The site on this target, a DUF3783 domain-containing protein, poses a mixed chemical problem: nonpolar side chains from helices and strands lie among charged groups and beside a polar loop. A binder has to fit this surface while making up for the water it displaces from polar atoms.

Target sequence: MGSENPLVLYYTESEEEKRIVEEFFINYETIDCTGLEEKKLDSIISGEIEKASHKKWSSNHYSFMIFHKMESKEILEILKHIRQVSKSEWIFATTTENNLNWVLKDLLKELIEEHRNMHNIR

Starting design, a helical minibinder of 69 residues: NLFEFTLSMVKTEEQYKLFLEKVEFYQKYAKKQIKKKTKQGEKLKDVKNDLANFIIIFMLEFIAEVLLN

The predicted pose of the binder on its target:
């Protein structure tokens, strides 16, 4: 139960967007995933958050927010707020039984592909 | 279900057309992902589970961006 609280994992290369997230999510449990790109998602969630001295992976200007065990109503409120306050392109997702086993960078690459497919249909 | 909930929030013909476009997109995308991922060796159950969560976010974004804005 204690580790069953809703959690927001976020990843952004923008310091301005980090400030926005920190101000909005003051009452939420969050994890800044910068530096955790080589870790599995379930490991990050379980508290293995030591930052790597990493280089060379770029999110290609995208920012990401991944919701863990959060109800749809609450997610909707977050989406509404982020759209109002952010100028960046945020990609949203949830954790799943399957993707918890993925290395973070692989999940983020998949989310970019999904996002680009959505733009091609617009 | 989520599609019925989303549809109940649609107010205009323009929003309805956009809703139908999103549904069609999801159907095509889901078929592609199932084919791609199962060919790569992923289990159908896992692919469907990921797609079920994808549609939740996909529809919530539509609600937030189109229906409530």
């Amino acid at each position: 139960m204690g580790s069953e609280n809703p959690l927001v994992l976020y990843y952004t290369e923008s310091e301005e967007e980090k400030r926005i997230v920190e101000e909005f999510f003051i009452n939420y449990e969050t994890i800044d995933c910068t530096g955790l790109e080589e870790k599995k998602l379930d490991s990050i969630i379980s508290g293995e958050i030591e930052k790597a001295s990493h280089k060379k992976w770029s999110s290609n200007h995208y920012s990401f927010m991944i919701f863990h065990k959060m109800e749809s109503k609450e997610i909707l409120e977050i989406l509404k707020h982020i759209r109002q306050v952010s100028k960046s392109e945020w990609i949203f997702a949830t954790t799943t039984e399957n993707n918890l086993n993925w290395v973070l960078k692989d999940l983020l690459k998949e989310l970019i592909e999904e996002h680009r497919n959505m733009h091609n249909i617009r | 279900n989520l599609f019925e909930f989303t549809l109940s929030m649609v107010k205009t013909e323009e929003q309805y057309k956009l809703f139908l476009e999103k549904v069609e997109f999801y159907q095509k995308y889901a078929k592609k992902q199932i084919k791609k991922k199962t060919k790569q060796g992923e289990k159908l159950k896992d692919v469907k589970n990921d797609l079920a969560n994808f549609i939740i976010i996909f529809m919530l974004e539509f609600i937030a961006e189109v229906l409530l804005n």

All structures and binding effects here are computed, not measured.

## Trial 1: position 2

Q: Binder L2, in helix 1, has no stable target contact. What does L to I at position 2 do?

A: The variant ranks better and becomes the working design. I2 only grazes target S72, too little to explain the gain.

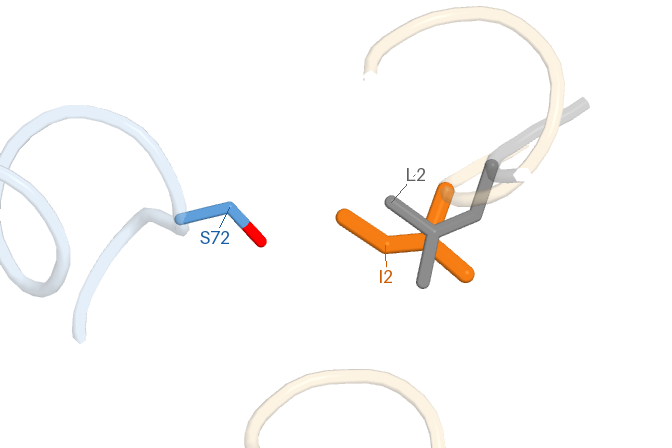
L to I at position 2 near target S72, with the old side chain gray, the new one orange and target residues blue. Only one of the repeated predictions is pictured each time, with dashes for its possible hydrogen bonds; the discussion ignores those that don't recur across predictions.

## Trial 2: position 64

Q: In helix 3, binder A64 brushes target L76, K80 and R83. How does A to V at position 64 fare?

A: It is predicted to strengthen binding and is kept. V64 rests against target L79, K80 and R83, probably filling space that alanine leaves empty.

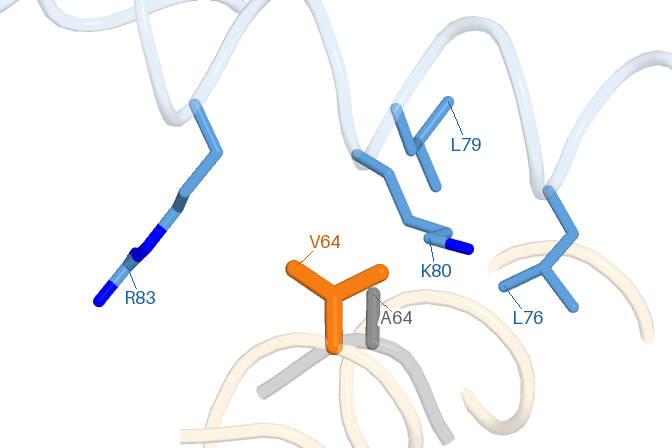
A to V at position 64, with target L76, L79, K80 and R83.

## Trial 3: position 60

Q: Binder L60, in helix 3, lies against target S72, I75 and L76. What follows from L to A at position 60?

A: The variant ranks far worse than the working design. Alanine reaches only target L76, suggesting that leucine's bulk is needed to cover this patch.

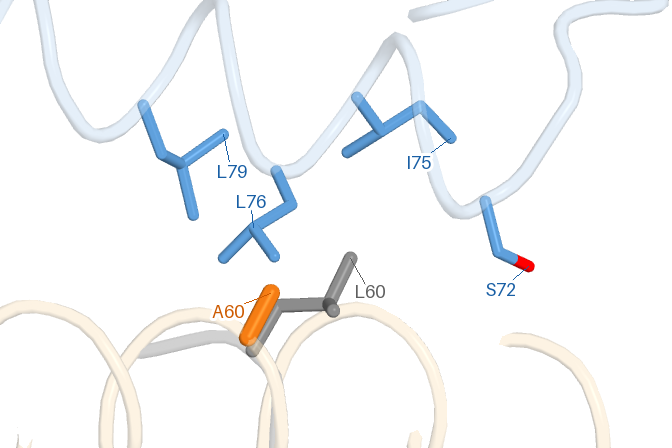
L to A at position 60, with target S72, I75, L76 and L79.

## Trial 4: position 61

Q: Next along the helix, binder E61 contacts target F92. What about E to F at position 61?

A: This is expected to reduce affinity sharply and is dropped. F61 meets target R83 instead of F92. Losing a negative charge near that arginine may be the cost.

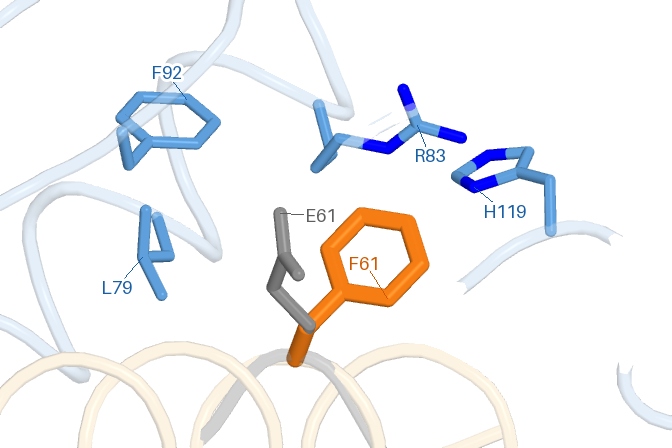
E to F at position 61, with target L79, R83, F92 and H119.

## Trial 5: position 50

Q: Binder D50, in helix 3, hydrogen-bonds to target loop residues T96 and N98. How does D to V at position 50 compare?

A: It ranks far below the working design. Valine merely skims target N98 and E114, and its side chain cannot form hydrogen bonds, which likely explains the loss.

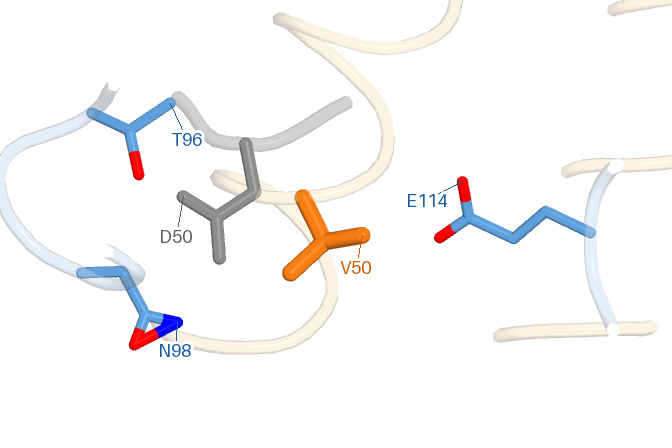
D to V at position 50, with target T96, N98 and E114.

## Trial 6: position 25

Q: From helix 2, binder F25 leans on target M118. What does F to K at position 25 do?

A: The ranking is about the same, and F25 stays. Lysine contacts target M118 and I121 and hydrogen-bonds to the M118 backbone, perhaps compensating for the missing ring.

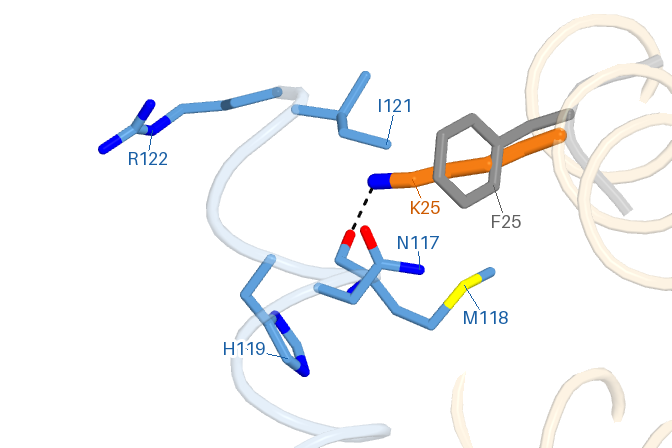
F to K at position 25, with target residues including M118 and I121.

## Trial 7: position 57

Q: Binder I57, in helix 3, sits against target I75 and strand residues F67, F92, A93 and T94. How does I to L at position 57 fare?

A: The mutation is predicted to weaken binding and is set aside. Leucine keeps the strand contacts but loses target I75, so the side chain's branching appears to matter.

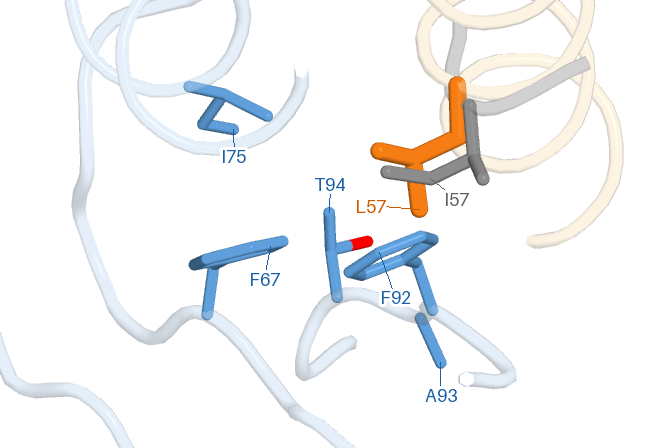
I to L at position 57, with target F67, I75, F92, A93 and T94.

## Trial 8: positions 9 and 26

Q: Neither binder M9 (helix 1) nor Y26 (helix 2) consistently touches the target. What comes of M to F at position 9 with Y to L at position 26?

A: The pair ranks higher, and both join the working design. F9 settles against target L76, while L26 makes no lasting contact. The added nonpolar packing may help, but neither mutation is tested alone.

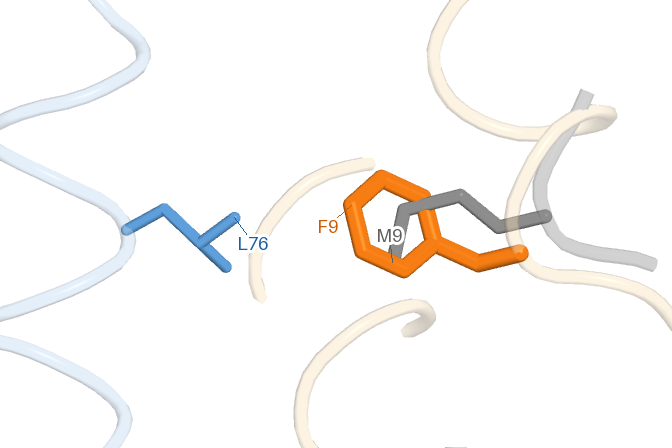
M to F at position 9, with target L76.

## Trial 9: position 64

Q: Binder V64 contacts target L79, K80 and R83. What does V to Y at position 64 do?

A: It is predicted to impair binding, so valine stays. Tyrosine meets the same residues, but binder I57 loses target F67. The large ring may nudge helix 3 out of place.

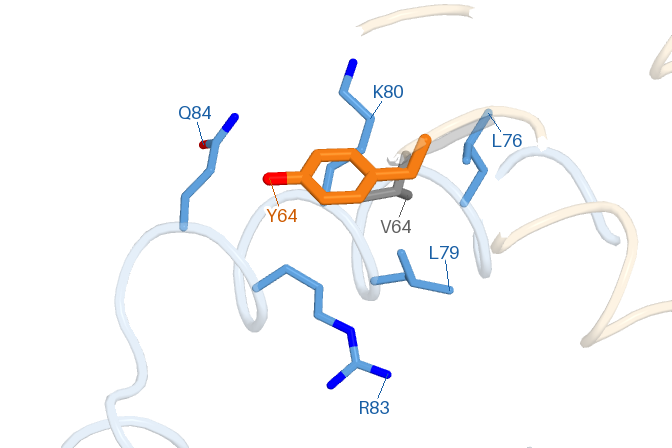
V to Y at position 64, with target L76, L79, K80, R83 and Q84.

## Trial 10: position 60

Q: Binder L60 covers target S72, I75 and L76. What about L to E at position 60?

A: The variant ranks far lower and is discarded. Glutamate reaches the same residues, but probably pays heavily for burying its charge against nonpolar side chains.

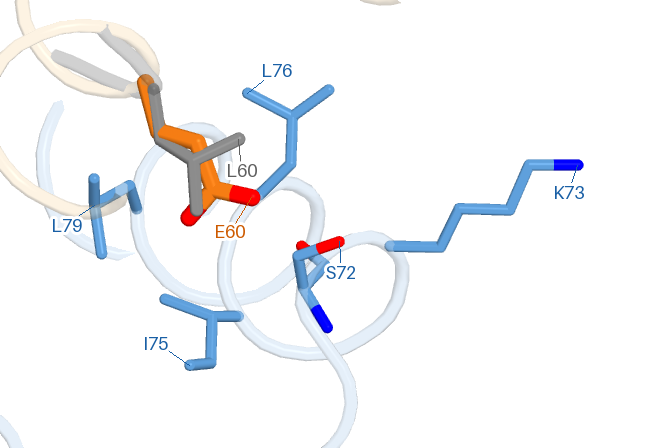
L to E at position 60, with target S72, K73, I75, L76 and L79.

## Trial 11: positions 49 and 60

Q: In helix 3, binder N49 grazes target T96 and E97, while binder L60 meets target S72, I75 and L76. How does N to W at position 49 fare with L to P at position 60?

A: Together they are expected to reduce affinity greatly, and neither is kept. W49 makes the same faint contacts, and P60 retains only target L76. Proline may also distort the helix, though the mutations' effects cannot be separated.

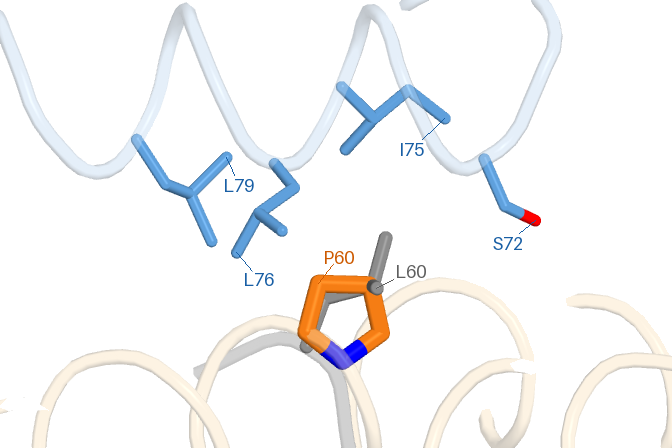
L to P at position 60, with target S72, I75, L76 and L79.

## Trial 12: position 64

Q: With binder V64 against target L79, K80 and R83, what follows from V to F at position 64?

A: It ranks worse than the working design. Phenylalanine keeps those neighbors, while binder I57 again loses target F67. This points to ring bulk, rather than tyrosine's hydroxyl, as the likely problem.

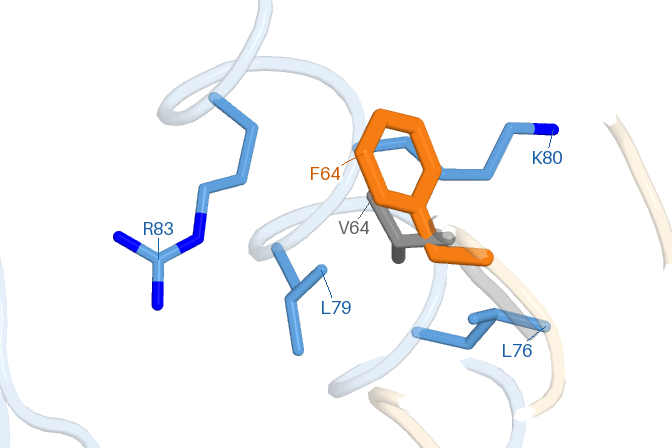
V to F at position 64, with target L76, L79, K80 and R83.

## Trial 13: position 63

Q: Binder I63, in helix 3, touches target L76. What does I to E at position 63 do?

A: Binding is predicted to weaken, so isoleucine remains. E63 still touches target L76, but a carboxylate is presumably a poor partner for leucine.

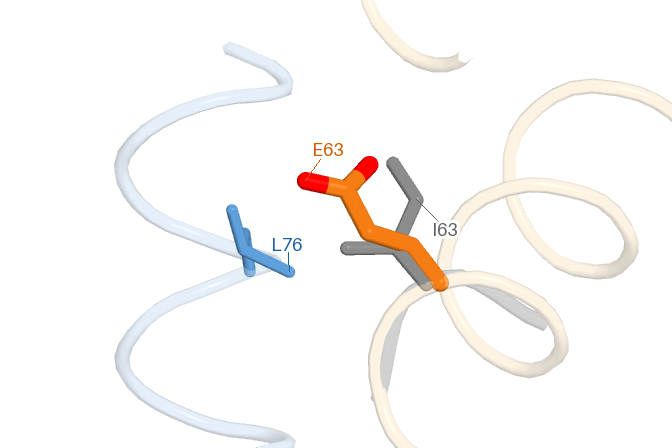
I to E at position 63, with target L76.

## Trial 14: position 53

Q: Binder N53, in helix 3, hydrogen-bonds to target T94 and rests on T96. What about N to Q at position 53?

A: The ranking hardly moves, and N53 stays. Glutamine preserves both interactions, suggesting that either amide fits.

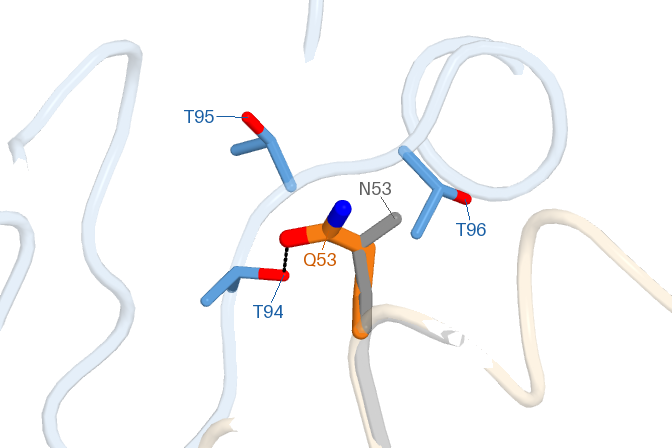
N to Q at position 53, with target T94, T95 and T96.

## Trial 15: positions 42 and 68

Q: Binder loop residue E42 brushes target N98, and binder L68, in helix 3, lies against target R83 and Q84. What comes of E to H at position 42 with L to Q at position 68?

A: Predicted binding is essentially unchanged, and neither is adopted. H42 has no stable contact, and Q68 only skims target K80, R83 and Q84. Binder L67 now meets target K80, possibly offsetting the loss.

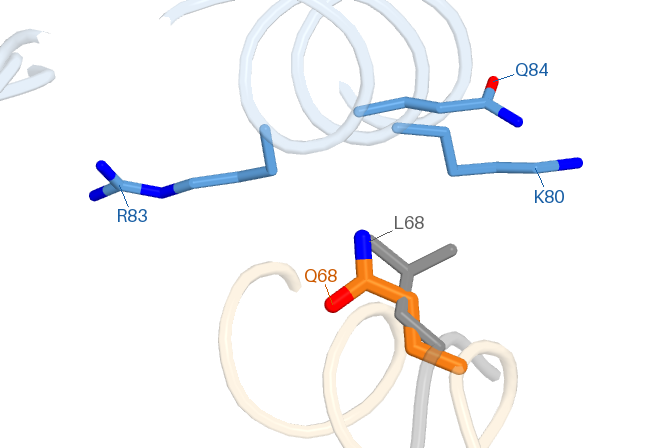
L to Q at position 68, with target K80, R83 and Q84.

## Trial 16: positions 60 and 61

Q: Binder L60 contacts target S72, I75 and L76, and binder E61 now forms a salt bridge with target R83. How does L to Q at position 60 fare with E to D at position 61?

A: The pair ranks far worse and is dropped. Q60 hydrogen-bonds to the target S72 backbone and touches L76 but loses I75, while D61 keeps the salt bridge. Lost nonpolar packing is a plausible cause, although neither mutation is isolated.

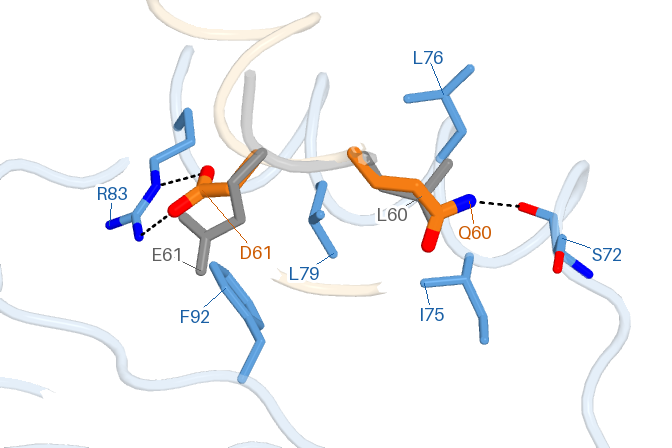
L to Q at position 60 and E to D at position 61, with target S72, I75, L76, L79, R83 and F92.

## What the predictions favor

The best design, from trial 8, carries I2, F9, L26 and V64 and ranks far better than the start.

Final sequence: NIFEFTLSFVKTEEQYKLFLEKVEFLQKYAKKQIKKKTKQGEKLKDVKNDLANFIIIFMLEFIVEVLLN

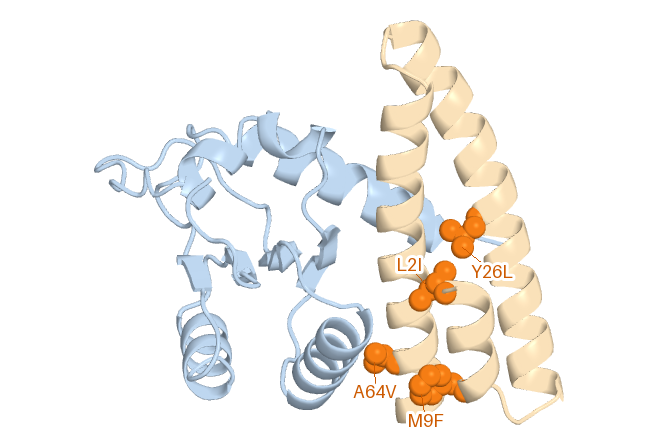
The final complex, with the target pale blue, the binder pale orange and side chains that differ from the start as orange spheres.

Binder helix 3 carries most of the modelled interface. The predictions favor closely fitted nonpolar side chains: isoleucine at 57 against the target's strands, leucine at 60 and isoleucine at 63 around target L76, and valine at 64 over alanine or an aromatic ring. They also favor aspartate at 50, hydrogen-bonding to target T96 and N98, and glutamate at 61 near target R83. Elsewhere in the binder, I2 and the F9/L26 pair are preferred, while positions 25, 42, 53 and 68 tolerate the mutations tried.

The predictions argue most strongly against shrinking or charging binder L60, and against replacing the acids at 50 and 61 with nonpolar side chains.